# A minibinder against a BlaI/MecI/CopY family regulator

The starting design, an 83-residue minibinder, laid its second and fourth helices against a BlaI/MecI/CopY family transcriptional regulator from an unclassified Nonomuraea. All structures and binding effects here were inferred by computation, not observed.

Target sequence: MGEFGPLEQAVMECLWAASRPLLIRDVLEQVNHARERPLAYTTLQTVADRLARKALVTRSRVGTAIAYAPTRSREEHVLAVMLDALSDLPDRGPVLARFAESVDSEDAQRLLDALADRGASGPTRSEGPWQETSRD

Starting design: SELTEEELLELLDDPEFFAFLVEYGYAFQQAIEYAAGREEPPDPDDPEGSARRVRRLLRSSPEARRTFLRALAAFARDMAEYQ

A model of the two together, with the target as the first chain:
């Protein structure tokens, strides 16, 4: 699991959705916006500080206040969790094979496209008739 | 059966209550300051300093005591529901 509890998830989702670091009063407004029973300021402050101790958020000073931002983007966080899970395996091959069987065809194609682009970060040659260069 | 202000004042000399403030005083300091429309920057790396500041505020300010008691009740409710 290594995942967030409900309050931690609420705070992280709020911070990931933001375009800049947030003060706790901003988090309070955002998290409570659609909630029937609002969470207390002290609750959100405590949760945010717990996340900071886990290095999942960073603190920065904005004027006389402390603002909070995620240490990683949502995507980077998901990637880190995936790679961490794989790092404990003695042989990643079987798990990667089963992952490939489990992804839908659209995501499989995105992965194939991304792997093809890894070695060709600049402009590539045209895909014209000369692509067939195997002499042999 | 909620704490009264008088009972809270009696707790200020209780070492177990001080330990609670060391754990959570940073957050309660911020809640008290937010309710008062003030923002005093806490030192998140000095939890005993935060505990002492909260204790000082509670000893000297009826408004801080009432804010603390409301914040404590709401915090306890949230933690019971989501823990």
């Amino acid at each position: 699991m290594g995942e967030f509890g409900p309050l931690e998830q609420a705070v992280m989702e709020c911070l990931w959705a933001a375009s800049r670091p947030l003060l706790i009063r901003d988090v309070l407004e955002q998290v409570n916006h659609a909630r029937e029973r609002p969470l207390a300021y002290t609750t959100l402050q405590t949760v945010a500080d717990r996340l900071a101790r886990k290095a999942l958020v960073t603190r920065s000073r904005v004027g006389t206040a402390i603002a909070y931002a995620p240490t990683r983007s949502r995507e980077e966080h998901v990637l880190a969790v995936m790679l961490d899970a794989l790092s404990d395996l003695p042989d990643r091959g079987p798990v990667l094979a089963r992952f490939a069987e489990s992804v839908d065809s659209e995501d499989a194609q995105r992965l194939l496209d991304a792997l093809a682009d890894r070695g060709a970060s600049g402009p590539t040659r045209s895909e014209g008739p000369w692509q067939e260069t195997s002499r042999d | 059966s909620e704490l009264t202000e008088e009972e809270l004042l009696e707790l200020l000399d209780d070492p177990e209550f001080f330990a609670f403030l060391v754990e959570y005083g940073y957050a309660f300091q911020q809640a008290i300051e937010y309710a008062a429309g003030r923002e005093e920057p806490p030192d998140p790396d000095d939890p005993e300093g935060s505990a002492r500041r909260v204790r000082r505020l509670l000893r000297s300010s009826p408004e801080a005591r009432r804010t603390f008691l409301r914040a404590l009740a709401a915090f306890a409710r949230d933690m019971a529901e989501y823990q």

Both binder helices met the target helix bearing Thr42, Thr43 and Thr46, while a binder loop reached target Arg59 and Thr64. Each design was built on and compared with the best so far, the incumbent. Below, target residues are labelled as such; all others are the binder's.

## Design 1

Changing glutamine 29 to leucine, alanine 31 to arginine and tyrosine 82 to aspartate tended to worsen predicted binding greatly. Tyr82 had packed against target Leu7 and Leu39 and hydrogen-bonded to target Arg35; Asp82 touched only target Pro6 and Leu7, plausibly a poor setting for a charge. Positions 29 and 31 made little contact either way.

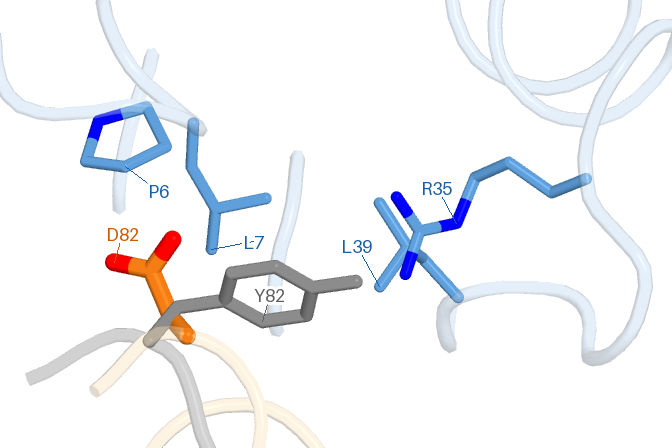
Tyrosine 82 to aspartate near target Pro6, Leu7, Arg35 and Leu39, with the old side chain gray, the new orange and target residues blue. Throughout, dashed lines are the polar contacts of just the one model drawn; only those that persist from model to model count as bonds in the text.

## Design 2

Introducing phenylalanine 28 to tryptophan, proline 44 to valine and phenylalanine 75 to leucine was predicted to lower binding sharply. Phe75 had spanned target Thr42, Thr43 and Thr46, and the smaller leucine lost the first, perhaps loosening the fit. Trp28 stayed on target Thr42, while position 44 shifted from target Arg59 to Ile66.

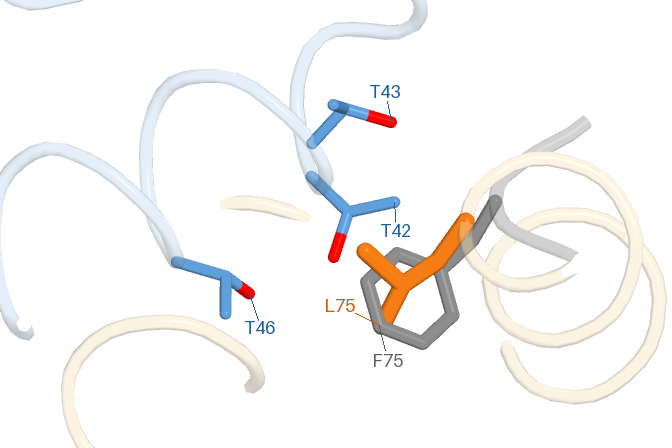
Phenylalanine 75 to leucine beside target Thr42, Thr43 and Thr46.

## Design 3

The computed consequence of alanine 31 to glycine, alanine 71 to glutamate and tyrosine 82 to phenylalanine was strengthened binding. Where Ala71 had only grazed target Thr42, Glu71 packed against it and hydrogen-bonded to its side chain and backbone. Phe82 gave up the hydrogen bond to target Arg35 but lay against target Pro6, Leu7, Arg35 and Leu39. Gly31 remained peripheral. Either new arrangement could have helped, and all three changes entered the incumbent.

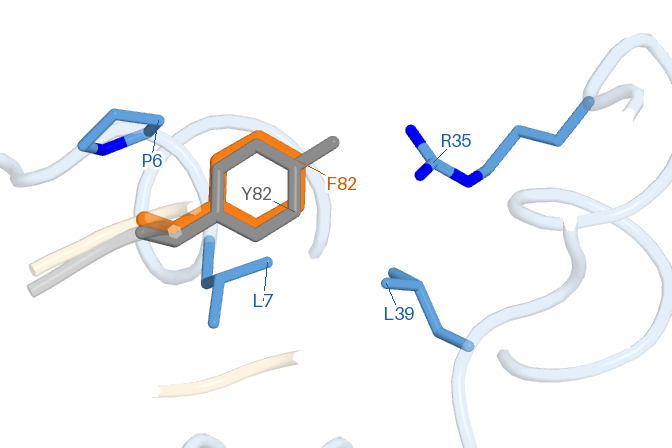
Tyrosine 82 to phenylalanine among target Pro6, Leu7, Arg35 and Leu39.

## Design 4

Taken together, proline 47 to threonine, threonine 67 to alanine and aspartate 78 to glutamate appeared to disfavor modelled binding strongly. Glu78 kept aspartate's hydrogen bonds to target Thr43 and the backbone of target Ala40, and positions 47 and 67 stayed off the interface. Some packing slipped elsewhere, but the contacts did not readily explain so large a drop.

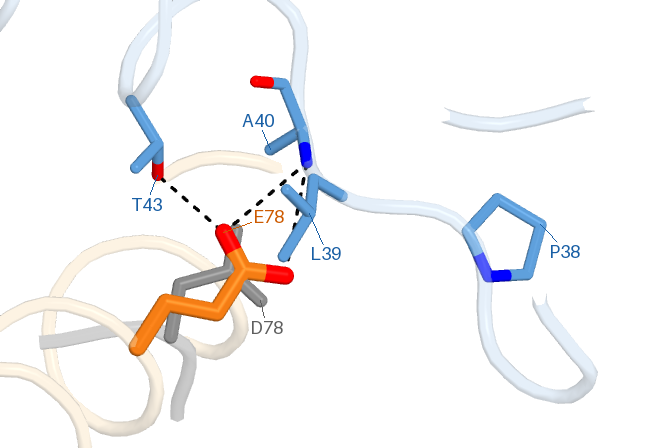
Aspartate 78 to glutamate near target Pro38, Leu39, Ala40 and Thr43.

## Design 5

Per the model, glycine 31 to aspartate, aspartate 45 to methionine and alanine 74 to glutamate probably impaired recognition severely. No reliable binding arrangement emerged. Methionine could not preserve Asp45's salt bridge to target Arg59, and the new carboxylates may have crowded the target surface that Gly31 and Ala74 had skimmed.

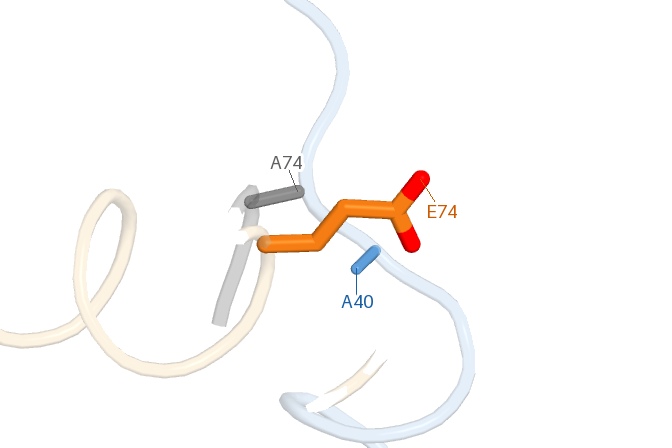
Alanine 74 to glutamate beside target Ala40.

## Design 6

Changing phenylalanine 28 to alanine, phenylalanine 75 to tryptophan and phenylalanine 82 to methionine tended to make predicted binding much worse. Ala28 scarcely reached target Thr42, which Phe28 had covered. Trp75 also left that threonine, although it hydrogen-bonded to target Thr46. Met82 gained target Gly5 but lost Arg35 and Leu39, so packing thinned in two regions.

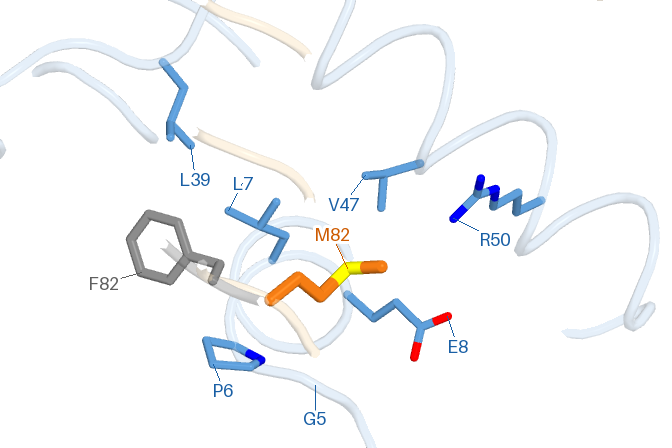
Phenylalanine 82 to methionine near target Gly5, Pro6, Leu7 and Leu39.

## Design 7

Introducing tyrosine 24 to valine, glutamate 39 to glutamine and alanine 74 to leucine was expected to lower binding substantially. Valine lost the tyrosine's contact with target Thr46. Neutral Gln39 lacked the salt bridge to target Arg25, and the backbone hydrogen bond to target Thr64 also went. Leu74 gained packing on target Ala40, apparently too little to compensate.

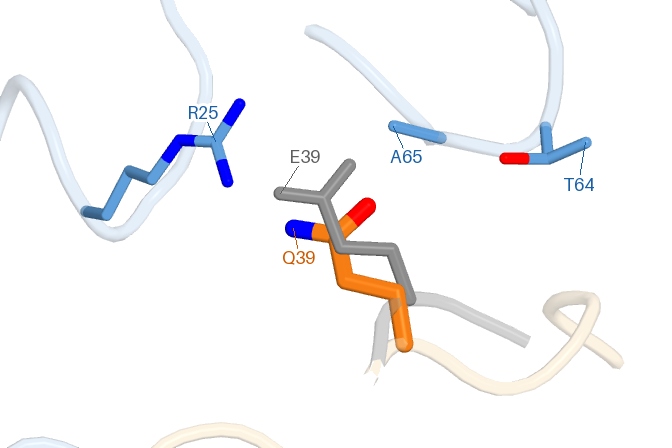
Glutamate 39 to glutamine near target Arg25, Thr64 and Ala65.

## Design 8

The modelled consequence of tyrosine 24 to aspartate, alanine 27 to asparagine and phenylalanine 75 to histidine was greatly weakened binding. Asp24 fell out of contact with target Thr46, and Asp45 lost its salt bridge. Asn27 and His75 added hydrogen bonds to target Thr46 and Thr43, respectively, which may not have repaid the cost of burying polar groups.

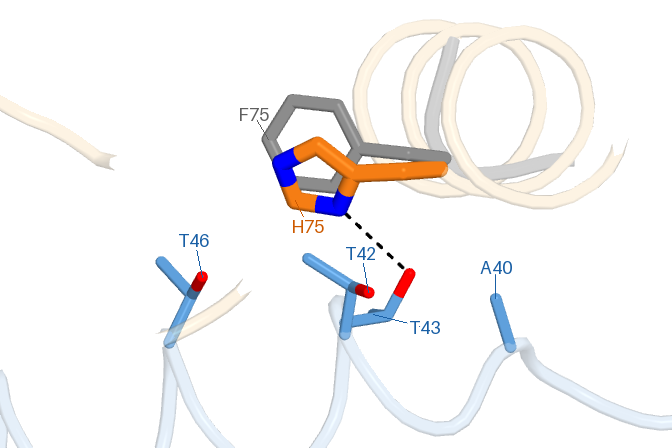
Phenylalanine 75 to histidine against target Thr42, Thr43 and Thr46.

## Design 9

Together, glutamate 71 to leucine, phenylalanine 75 to methionine and glutamate 81 to proline appeared highly unfavorable to predicted binding. The binder found no dependable placement. The changes removed the carboxylate bonded to target Thr42, the ring over the target threonines and a salt bridge to target Arg37; proline may also have distorted the helix end.

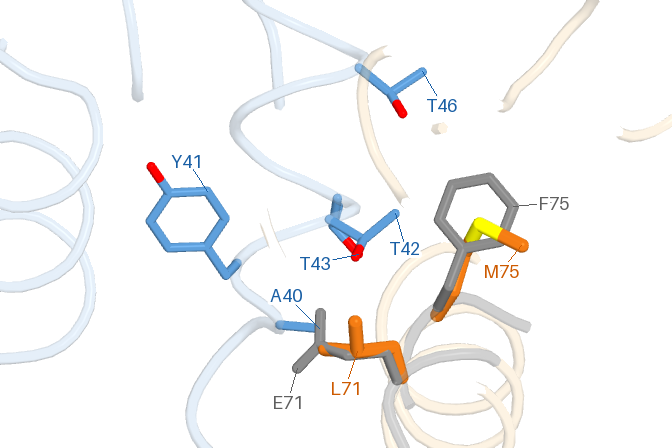
Phenylalanine 75 to methionine and glutamate 71 to leucine, overlaid on the earlier design's pose near target Thr42, Thr43 and Thr46.

## Design 10

Per the model, glutamate 33 to alanine, proline 42 to glutamine and aspartate 78 to glutamate probably enhanced recognition. Pro42 had made no lasting contact, whereas Gln42 packed against target Ala65 and Ile66, hydrogen-bonded to the latter's backbone, and used its own backbone to bond to target Arg61. This grip on the target's strands was the likeliest, though not isolated, cause: Ala33 stayed off the interface, and Glu78, also present in design 4, repeated aspartate's contacts. All three changes were carried into the new incumbent.

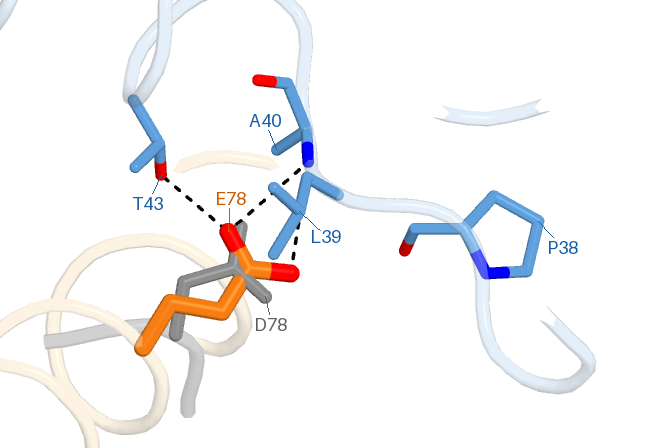
Aspartate 78 to glutamate beside target Pro38, Leu39, Ala40 and Thr43.

## Design 11

Changing tyrosine 34 to arginine, glutamine 42 to aspartate and phenylalanine 82 to isoleucine tended to worsen computed binding markedly. Tyr34 had rested on target Arg25, Leu28 and Tyr41; arginine lost the leucine and brought positive charge near target Arg25. The shorter Asp42 lost glutamine's hold on the strands, and Ile82 kept target Leu7 but not Pro6.

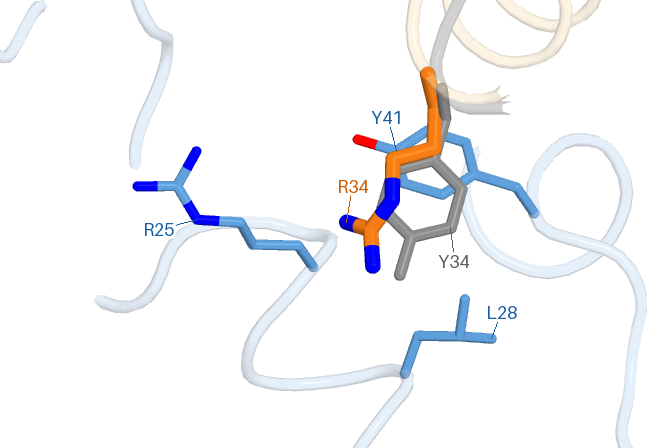
Tyrosine 34 to arginine near target Arg25, Leu28 and Tyr41.

## Design 12

Introducing glutamate 39 to arginine, aspartate 43 to threonine and aspartate 45 to isoleucine was predicted to lower binding steeply. Ile45 replaced the salt bridge to target Arg59 with packing alone. Arg39 gained a backbone hydrogen bond to target Arg25, and position 43 remained out of contact. Removing three acidic side chains probably suited this arginine-rich surface poorly.

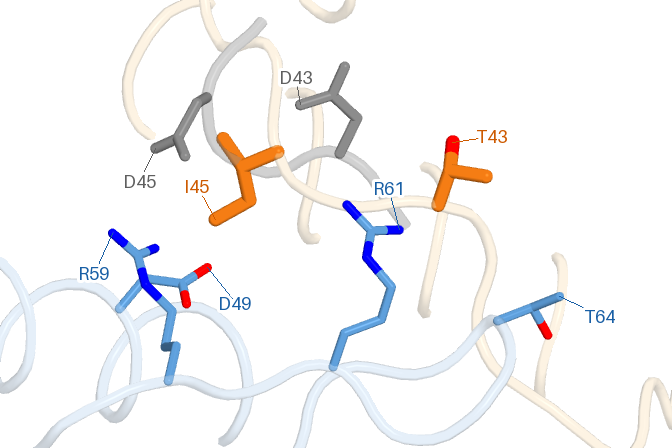
Aspartate 45 to isoleucine and aspartate 43 to threonine near target Asp49, Arg59, Arg61 and Thr64.

## Design 13

The predicted consequence of phenylalanine 28 to tyrosine, tyrosine 34 to threonine and glutamine 42 to valine was far weaker binding. No trustworthy complex was obtained. Tyr28 added a hydroxyl to the ring that had met target Thr42, threonine was probably too small to replace Tyr34's packing, and valine lacked Gln42's hydrogen-bonding amide.

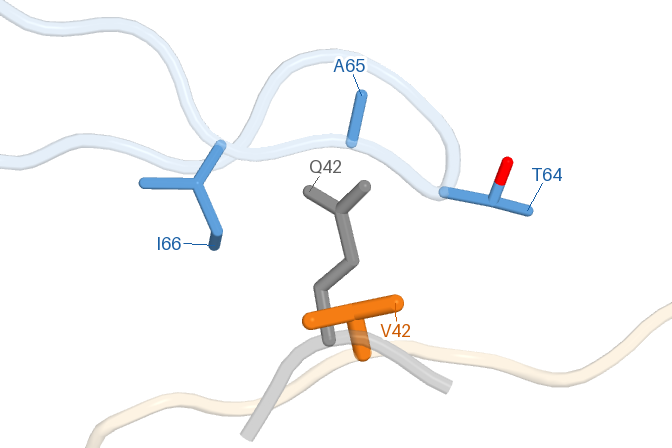
Glutamine 42 to valine beside target Thr64, Ala65 and Ile66.

## Design 14

As a set, tyrosine 24 to arginine, glutamate 71 to lysine and alanine 74 to glycine appeared to disfavor computed binding heavily. Arg24 still touched target Thr46 but lost tyrosine's hydrogen bond to target Arg50 and approached the like charge of target Arg53. Lys71 forfeited glutamate's bonds to target Thr42. Gly74 lost only marginal contact, though glycine can destabilize helices.

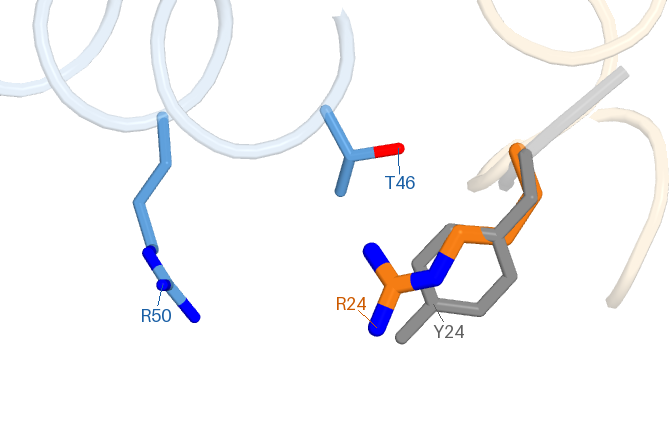
Tyrosine 24 to arginine near target Thr46 and Arg50.

## Design 15

Per the model, glutamine 30 to arginine, phenylalanine 75 to histidine and glutamate 78 to valine probably impaired recognition. Val78 packed against target Leu7 and Leu39 but lost glutamate's bonds to target Ala40 and Thr43. His75 hydrogen-bonded to target Thr43 while leaving Thr42, and Arg30 added contact with target Gln45. These gains may explain why the decline was plain rather than large.

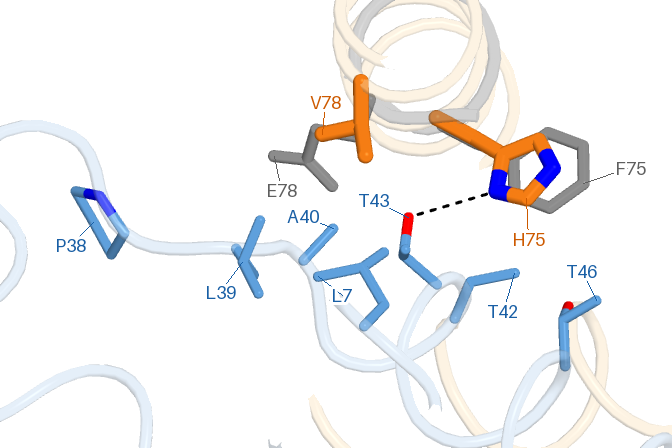
Glutamate 78 to valine and phenylalanine 75 to histidine near target Leu7, Leu39, Ala40 and Thr43.

## Design 16

Changing glutamine 42 to leucine, aspartate 45 to tyrosine and phenylalanine 75 to tyrosine tended to worsen modelled binding greatly. Leu42 merely brushed target Ile66, and Tyr45 lay against target Arg59 without a salt bridge, suggesting that nonpolar contact could not replace the loop's polar links. Tyr75 lost contact with target Thr42.

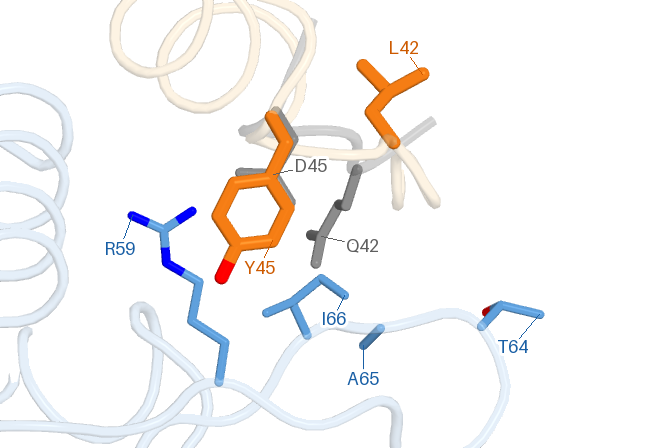
Glutamine 42 to leucine and aspartate 45 to tyrosine near target Arg59, Thr64, Ala65 and Ile66.

## Design 17

Introducing tyrosine 26 to alanine, glutamate 71 to isoleucine and glutamate 78 to glutamine was expected to lower binding drastically. The binder's position became uncertain. The changes removed a ring from target Gln45, the hydrogen-bonding group facing target Thr42 and the charge beside target Ala40 and Thr43; their separate contributions were unresolved.

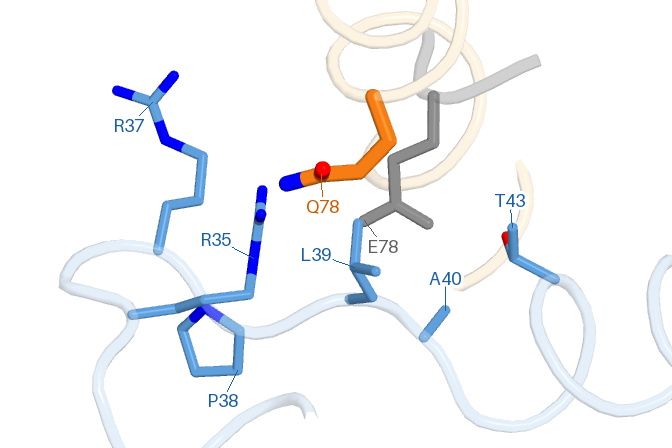
Glutamate 78 to glutamine, overlaid on the earlier design's pose near target Leu39, Ala40 and Thr43.

## The resulting design

Design 10 was best overall, with a confidently modelled interface and far better predicted binding than the start. It carried Gly31, Ala33, Gln42, Glu71, Glu78 and Phe82.

Final sequence: SELTEEELLELLDDPEFFAFLVEYGYAFQQGIAYAAGREEPQDPDDPEGSARRVRRLLRSSPEARRTFLRELAAFAREMAEFQ

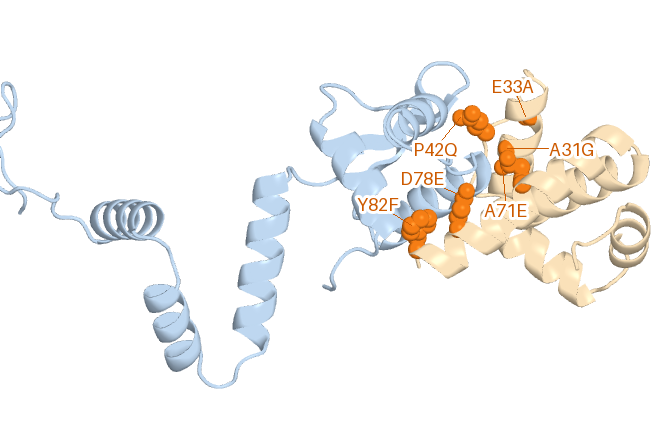
The final complex, with the target pale blue, the binder pale orange and side chains differing from the start as orange spheres.

## What the target wants

Because changes came in threes, preferences at single positions remained inferences. The predictions favored aromatic cover of the target threonines by Tyr24, Phe28 and Phe75, flanked by hydrogen-bonding carboxylates: Glu71 at target Thr42, and aspartate or glutamate 78 at target Ala40 and Thr43. At the edges, they favored Tyr34 on target Arg25, Leu28 and Tyr41, and Phe82 on target Pro6 and Leu7. In the loop, they favored Gln42 bonded to the backbone of target Ile66, and Asp45 paired with target Arg59.

The predictions disfavored designs that replaced Phe75, even with another ring, shrank the interface aromatics, exchanged the polar anchors for hydrophobic residues or placed positive charge near the target's arginines.